Student: The target is a pyridoxamine 5'-phosphate oxidase N-terminal domain-containing protein from Actinomycetota.

Target sequence: MTSAEVLRRVADAPIARLATVRDTGAPHIVPVVFAYAAAGVDESADPAIVTAVDHKPKRTHDLARLRAIAHEPRVSVLVDHYDEDWDRLWWIRVDGHARIVDGEAAETARDLLCDKYSQYDDARPEGPAVAVTALTWRWWSADDSLG

Starting binder: SEEGREAIRKVAKLAVSGKKTKKMILNRIVIAKNVHNLTKEEIISYAAEVFEEKASEGLFPDFKALVEKAFQ

Co-folded model of the target and the binder:
């Protein structure tokens, strides 16, 4: 059972690191903006972590991310906190299966992202969104704040 | 808690605005419920404050239906 504090920190975190497996088998890690969809993005209501892709991606890592997910859907999402007071260090890793979503699922993902990031107010993402589902959670904190 | 009440009041204001889908509102209810360990009764009570303040009580049955889904 994932604790309320773990969920809060993931929901509030401004950035995560998304790890994928390239078709070569090599690791690939990039920073992403994301949102936590506690009631999911589709009819199943399975919780999801969502990211969005511009419908005309201009960056090589956006294209590489989409190709990696199409090849190997197992991914990991890491949120962490560095602090000079090491008693306040923590990390949360969420493992799951990524898929590219469209239609109403993509619109739900976009709504959640636009609510979290005001930067989207004039530039709503219109391309496909990525939803990571079948989530399993691991965490650690130096001061036991995550339990 | 007060944080939980404020979280639900924000969700209720979004629901009253009419600018968000039912799925979006449901997502906000579920995260607030789980982060703040809220009961169904607490959520309904806190949201009712907003629907009354905004003179939008006609919309409250739809919101209550989403709260029911959040506890399924």
């Amino acid at each position: 059972m994932t604790s309320a504090e773990v969920l809060r920190r993931v929901a509030d975190a401004p950035i995560a690191r998304l790890a994928t497996v390239r078709d070569t088998g090599a690791p690939h890690i990039v920073p992403v903006v994301f949102a936590y969809a506690a009631a999911g993005v589709d009819e199943s209501a399975d919780p999801a972590i969502v990211t969005a892709v511009d419908h005309k991606p201009k960056r090589t890592h956006d294209l590489a991310r989409l190709r990696a997910i199409a090849h190997e859907p197992r991914v990991s999402v890491l949120v962490d906190h560095y602090d000079e007071d090491w008693d306040r260090l923590w990390w949360i890793r969420v493992d799951g299966h990524a898929r590219i979503v469209d239609g109403e699922a993509a619109e739900t993902a976009r709504d959640l992202l636009c609510d979290k990031y005001s930067q989207y107010d004039d530039a709503r993402p219109e391309g496909p969104a990525v939803a990571v589902t079948a989530l399993t959670w691991r965490w650690w904190s130096a001061d036991d704040s995550l339990g | 808690s007060e944080e939980g009440r404020e979280a639900i009041r924000k969700v209720a204001k979004l629901a009253v605005s009419g600018k968000k889908t039912k799925k979006m509102i449901l997502n906000r209810i579920v995260i607030a419920k789980n982060v703040h360990n809220l009961t169904k009764e607490e959520i309904i009570s806190y949201a009712a404050e907003v629907f009354e303040e905004k003179a939008s009580e006609g919309l409250f049955p739809d919101f209550k239906a989403l709260v029911e889904k959040a506890f399924q």

Tutor: Every structure and binding effect here is predicted; none comes from measurement.

Student: Round one mutates the binder's serine 17 to glutamate and methionine 24 to glutamine. Ser17 has no steady contact, while Met24 rests against the target's Asp111, Leu112 and Asp115. Is the variant a tighter or looser binder?

Tutor: Tighter, by prediction, so it becomes the parent. Gln24 hydrogen-bonds to the target's Asp111 backbone, and the binder's Asn27 gains a backbone bond, though its Lys23 loses some. Glu17 makes no steady contact. The added bonds may help, but neither mutation is tested alone.

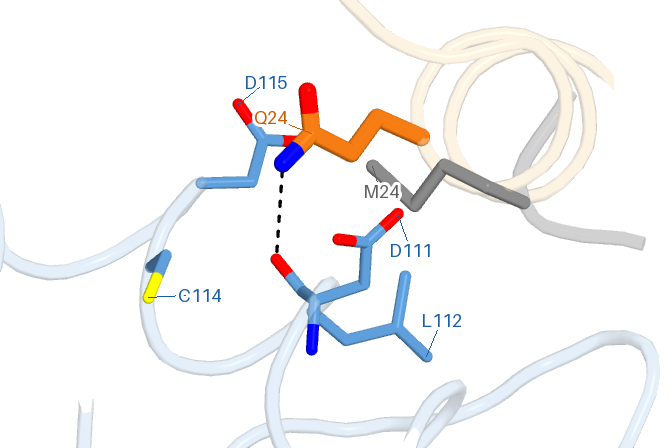
Methionine 24 to glutamine near target Asp111 and Asp115, with the old side chain gray, the new one orange and target residues blue. Dashes in these pictures mark polar contacts in a single prediction; the discussion ignores those that don't recur across predictions.

Student: Next come arginine 28 to asparagine and valine 30 to arginine. Arg28 forms a salt bridge with target Asp115, and Val30 touches target Ala38. Is the interaction likely to be reinforced?

Tutor: No, likely badly undermined. No reliable bound arrangement emerges. Losing a charge pair and crowding a small alanine could both contribute.

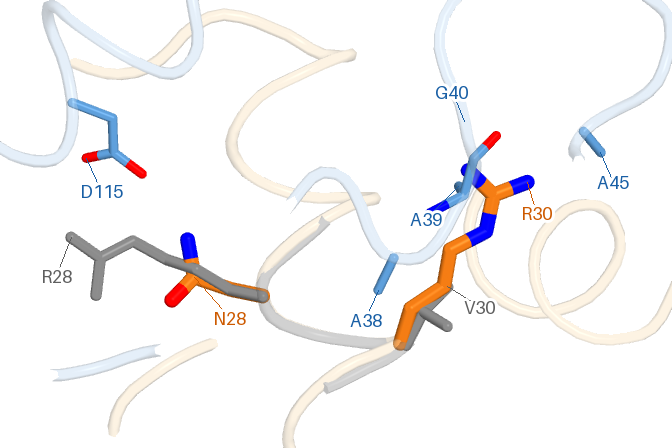
Arginine 28 to asparagine and valine 30 to arginine, overlaid on the parent's pose near target Asp115 and Ala38.

Student: Take histidine 36 to tyrosine and aspartate 62 to glutamate, where neither original steadily touches the target. What's the effect on binding?

Tutor: Positive, as modelled, and both carry forward. The binder's Tyr36 only grazes target Arg8 and Glu62 has no steady contact, so the contacts don't explain the gain.

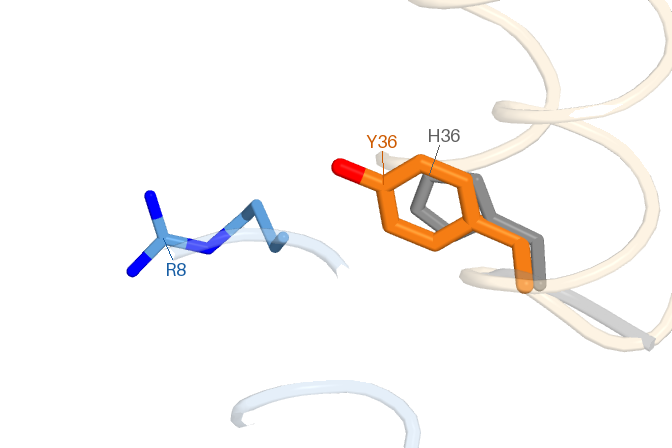
Histidine 36 to tyrosine beside target Arg8.

Student: Now lysine 23 to glutamine and tyrosine 36 to glutamine. Lys23 lies against target Thr108 and hydrogen-bonds to it; our Tyr36 brushes target Arg8. Would this bind less well than the parent?

Tutor: Yes, far less well, the prediction says. Gln23 scarcely reaches Thr108, and Gln36 has no lasting contact. Removing a positive charge beside an acidic target helix may be costly.

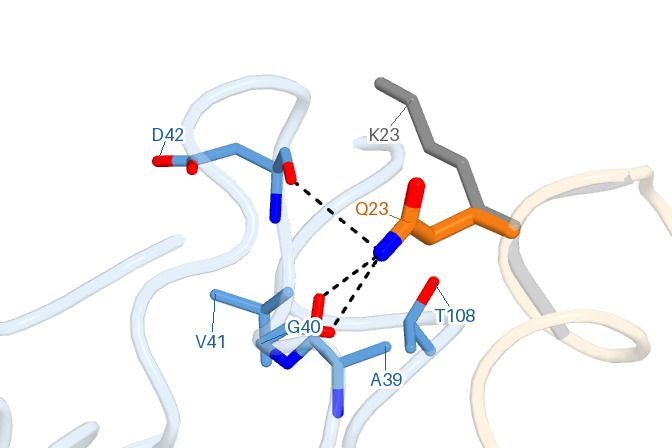
Lysine 23 to glutamine near target Thr108, with the parent overlaid on the new pose.

Student: Consider asparagine 27 to serine and isoleucine 31 to leucine. Asn27 hydrogen-bonds to the target's backbone at Tyr36 and Ala38 and touches its Leu112. Ile31 sits against the target's Ala11 and Tyr36. Would the variant lose grip?

Tutor: Yes, its predicted grip loosens greatly. Leu31 keeps the same partners, but Ser27 loses the backbone bonds. Serine is probably too short to replace an amide that can both donate and accept hydrogen bonds.

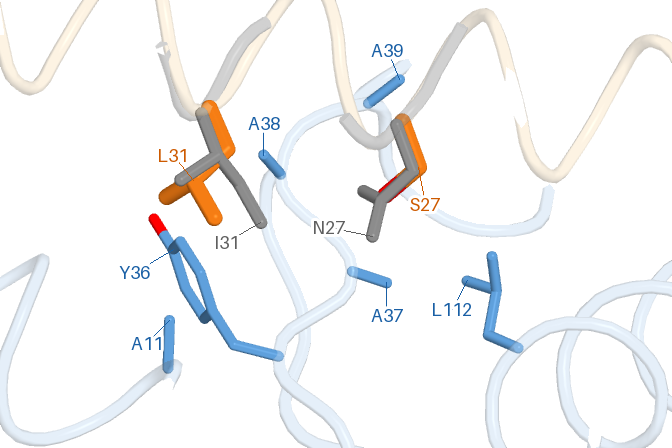
Asparagine 27 to serine and isoleucine 31 to leucine near target Ala11, Tyr36 and Ala38.

Student: Do lysine 23 to arginine and arginine 28 to lysine, which contact target Thr108 and Asp115 respectively, weaken or strengthen the grip?

Tutor: Neither; the computed grip is essentially unchanged, and the parent stays. Arg23 keeps the Thr108 bond and forms salt bridges with target Glu104 and Asp111, while Lys28 still pairs with Asp115. Preserving both charges seems sufficient here, and extra contacts bring no net gain.

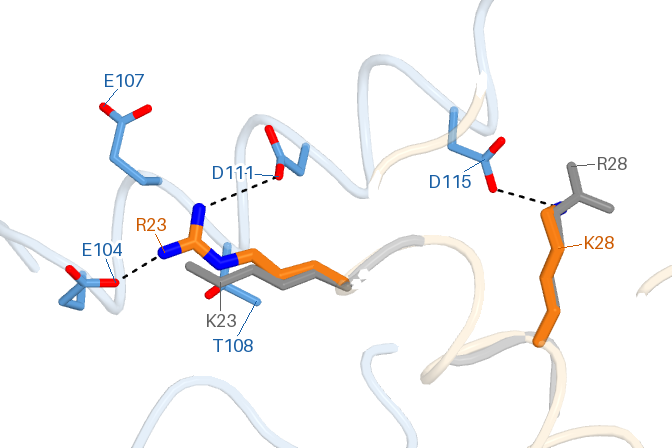
Lysine 23 to arginine and arginine 28 to lysine near target Glu104, Thr108, Asp111 and Asp115.

Student: What about threonine 21 to glutamine and asparagine 27 to phenylalanine? Thr21 hydrogen-bonds to target Asp111, and Asn27 to the target's backbone. Tighter or looser?

Tutor: Much looser, in the prediction, with no dependable placement on the target. A phenyl ring cannot make Asn27's hydrogen bonds and may not fit.

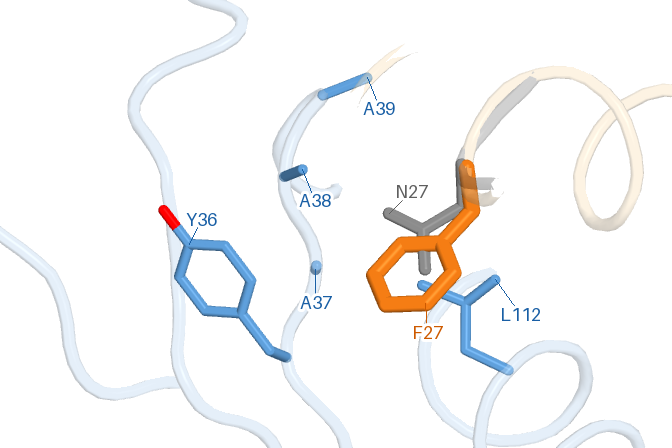
Asparagine 27 to phenylalanine, overlaid on the parent's pose near target Tyr36, Ala38 and Leu112.

Student: Then lysine 20 to tyrosine and glutamine 24 to histidine. Lys20 forms a salt bridge with target Asp115, and Gln24 touches Asp111 and Asp115. Is binding likely reinforced?

Tutor: No, likely severely undermined. The binder's position becomes uncertain. Tyrosine gives up the charge, and histidine's ring may fit worse than a flexible chain.

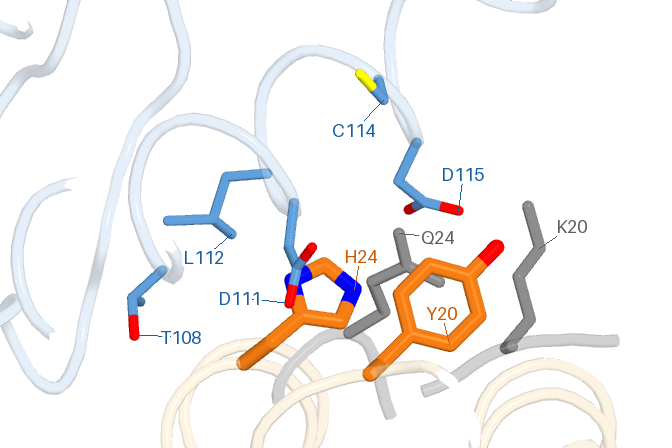
Lysine 20 to tyrosine and glutamine 24 to histidine near target Asp111 and Asp115.

Student: Pair lysine 20 to glutamate with asparagine 27 to phenylalanine, replacing residues that hold the target's Asp115 and backbone. The effect?

Tutor: Negative, and strongly so by prediction. No convincing complex appears. Glu20 would probably repel Asp115, on top of the loss of Asn27's bonds.

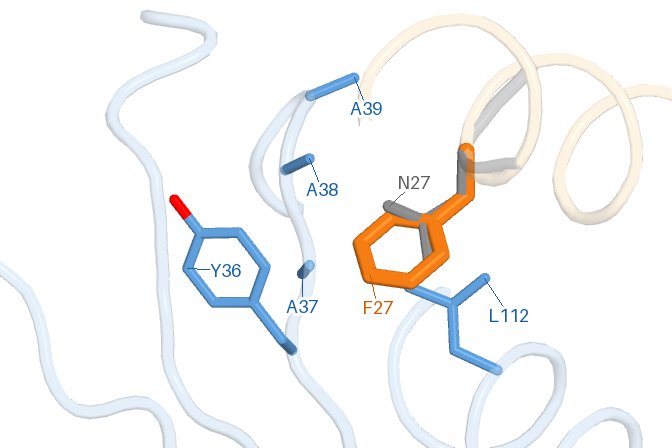
Asparagine 27 to phenylalanine, superimposed on the parent's pose beside target Tyr36 and Ala38.

Student: Try lysine 20 to glycine and glutamine 24 to glutamate. Both originals contact target Asp115, and Gln24 also bonds to Asp111. Would it bind less well?

Tutor: Yes, it is expected to bind far less well, and its placement is unresolved. A positive charge disappears and a negative one arrives beside two aspartates, which plausibly causes repulsion.

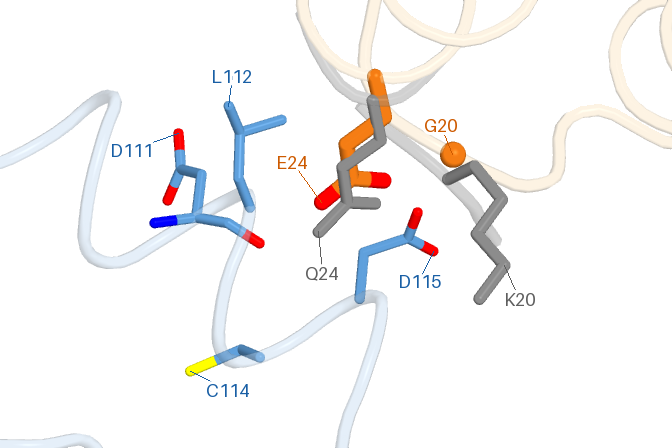
Lysine 20 to glycine and glutamine 24 to glutamate near target Asp111 and Asp115.

Student: With glutamine 24 to arginine and asparagine 27 to tryptophan, we change the residues bonded to the target's backbone at Asp111, Tyr36 and Ala38. Would it lose grip?

Tutor: Yes, the modelled grip loosens sharply, leaving no trustworthy arrangement. Arginine might suit the aspartates, but tryptophan is probably too bulky for Asn27's place. Their effects can't be separated.

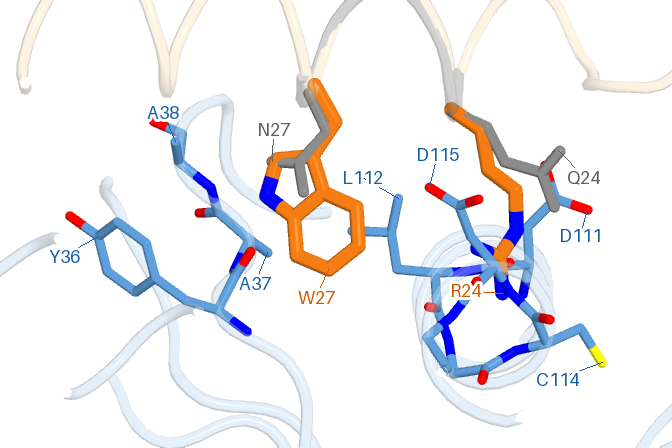
Glutamine 24 to arginine and asparagine 27 to tryptophan, overlaid on the parent's pose near target Tyr36, Asp111 and Asp115.

Student: Next are lysine 23 to glycine and tyrosine 36 to glutamate. Lys23 holds target Thr108, and our Tyr36 skims target Arg8. Weaker or stronger?

Tutor: Far weaker, as computed. Gly23 only grazes target Leu112, and Glu36 forms no steady pair with Arg8. Glycine removes the charge and the Thr108 bond, and may destabilize the binder's helix.

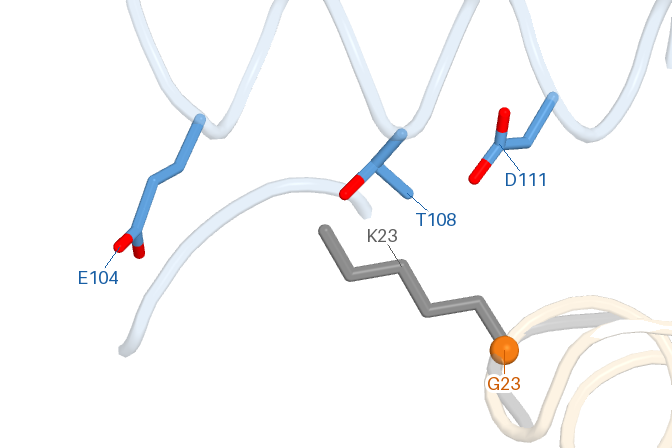
Lysine 23 to glycine near target Glu104, Thr108 and Asp111.

Student: Now glutamine 24 to serine and valine 35 to lysine. Gln24 contacts target Asp111 and Asp115; Val35 nestles against target Leu7 and Arg8. Tighter or looser?

Tutor: Predicted to be much looser. Ser24 hydrogen-bonds to Asp111, but Lys35 has no steady partner, and the binder shifts, losing one of Asn27's backbone bonds. Lysine probably suits neither the greasy leucine nor the positive arginine.

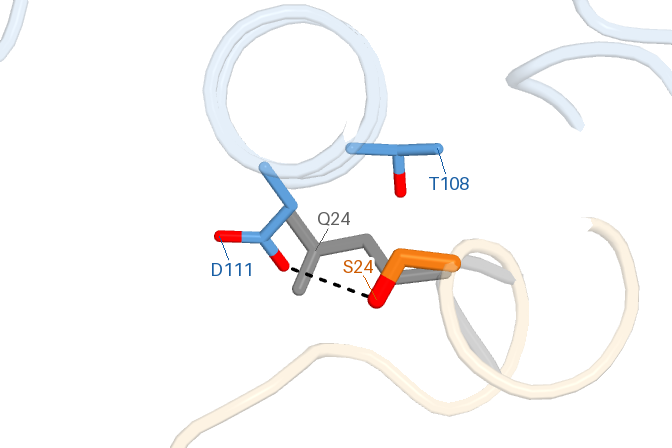
Glutamine 24 to serine near target Thr108 and Asp111, with the parent overlaid on the new pose.

Student: Take glutamine 24 to methionine and asparagine 34 to leucine. Gln24 bonds to the target's Asp111 backbone, and Asn34 hardly reaches target Leu7. Is the interaction likely reinforced?

Tutor: Yes, likely reinforced, and this becomes the parent. The restored Met24 lies against Asp111 and Asp115 without the hydrogen bond, while Leu34 settles against Leu7. That hydrophobic contact is a plausible source of the gain, though it isn't isolated.

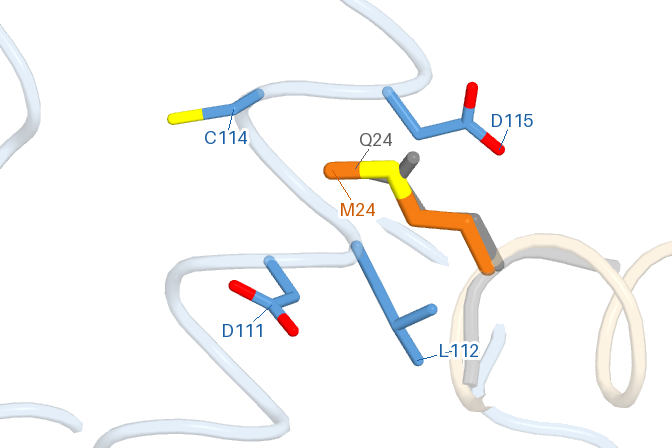
Glutamine 24 to methionine beside target Asp111 and Asp115.

Student: Consider threonine 21 to asparagine and arginine 28 to lysine. Thr21 bonds to target Asp111, and Arg28 pairs with Asp115. The effect?

Tutor: Negative, by a wide predicted margin. Both interactions survive, but Lys23 loses its bond to target Thr108 and Ile31 leaves target Ala11. Lys28 was tolerated earlier in another pairing, so Asn21 may be unsettling the binder's loop, though the contacts don't establish that.

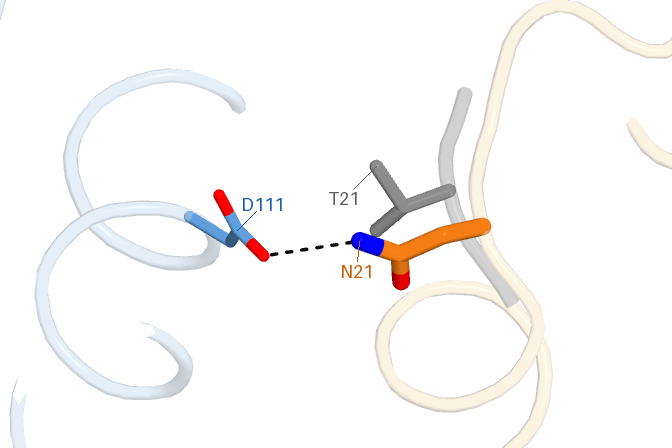
Threonine 21 to asparagine beside target Asp111.

Student: Then lysine 20 to isoleucine and valine 30 to isoleucine, where the originals meet target Asp115 and Ala38 respectively. Would it bind less well than the parent?

Tutor: Yes, much less well, as modelled. Ile30 touches target Ala38 and Ala39, but Ile20 only brushes Asp115, and Thr21 loses its Asp111 bond. The missing salt bridge is a likely cause.

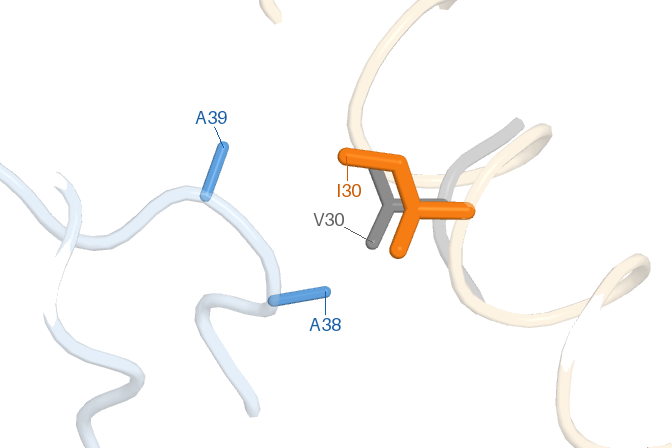
Valine 30 to isoleucine near target Ala38 and Ala39.

Student: What of valine 30 to glutamine and leucine 34 to isoleucine? Val30 rests on target Ala38 and Leu34 on target Leu7. Would it lose grip?

Tutor: Yes, its predicted grip loosens. Both positions keep their partners, although the binder's Leu26 leaves target Ala39. Polar glutamine may suit alanine poorly, or isoleucine's branching may alter the fit.

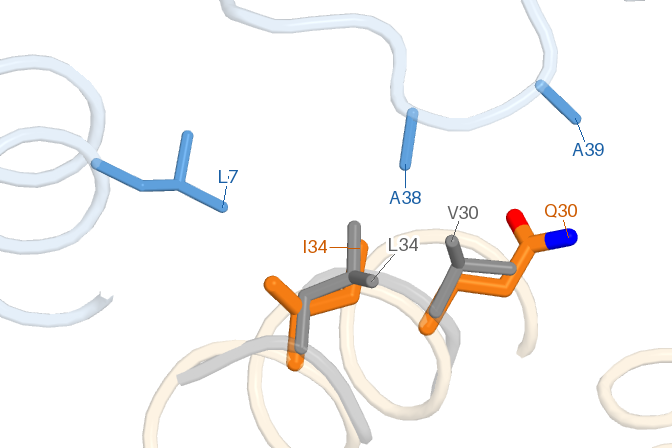
Valine 30 to glutamine and leucine 34 to isoleucine near target Leu7, Ala38 and Ala39.

Student: Lysine 20 to leucine and arginine 28 to glutamine replace two residues that form salt bridges with target Asp115. Does that weaken or strengthen the grip?

Tutor: It weakens it greatly, by prediction, and no credible bound position remains. Asp115 presumably needs positive partners, and neither replacement is charged.

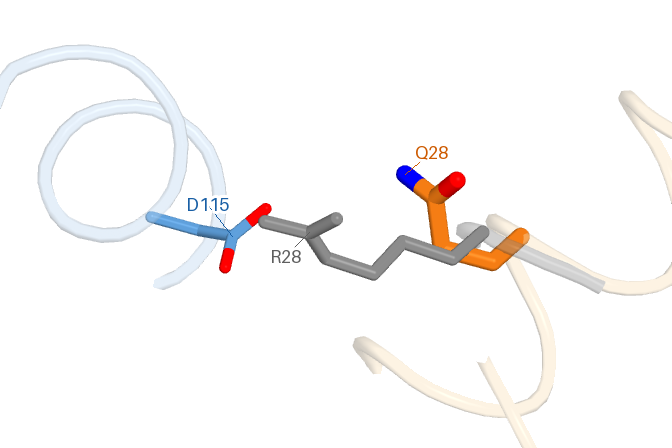
Arginine 28 to glutamine beside target Asp115.

Student: Which design is best overall?

Tutor: The parent from round fourteen, predicted to bind far better than the start, with a confidently modelled interface. It carries serine 17 to glutamate, asparagine 34 to leucine, histidine 36 to tyrosine and aspartate 62 to glutamate, with methionine back at 24.

Final binder: SEEGREAIRKVAKLAVEGKKTKKMILNRIVIAKLVYNLTKEEIISYAAEVFEEKASEGLFPEFKALVEKAFQ

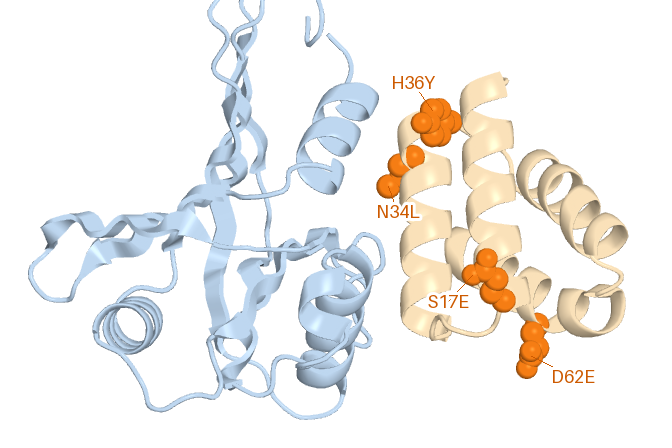
The whole final complex, with the target pale blue, the binder pale orange and side chains that differ from the start as orange spheres.

Student: So what does this target want from a binder?

Tutor: The predictions favor positive charges facing its acidic helix: binder Lys20 and Arg28 for target Asp115, and Lys23 for target Glu104 and Thr108. Swapping lysine and arginine at 23 and 28 together is tolerated. They favor Thr21 bonding to target Asp111, methionine or glutamine at 24, and Asn27 bonding to the target's backbone at Tyr36 and Ala38.

Along the same binder helix, they favor hydrophobic side chains: Leu26 and Val30 against target Ala39 and Ala38, Ile31 against target Ala11 and Tyr36, and Leu34 and Val35 against target Leu7.

Since the mutations all come in pairs, individual blame is an inference. Still, the predictions argue against losing those positive charges, placing acids near the target's aspartates, shrinking or enlarging Asn27, and putting polar or charged side chains at 30 or 35.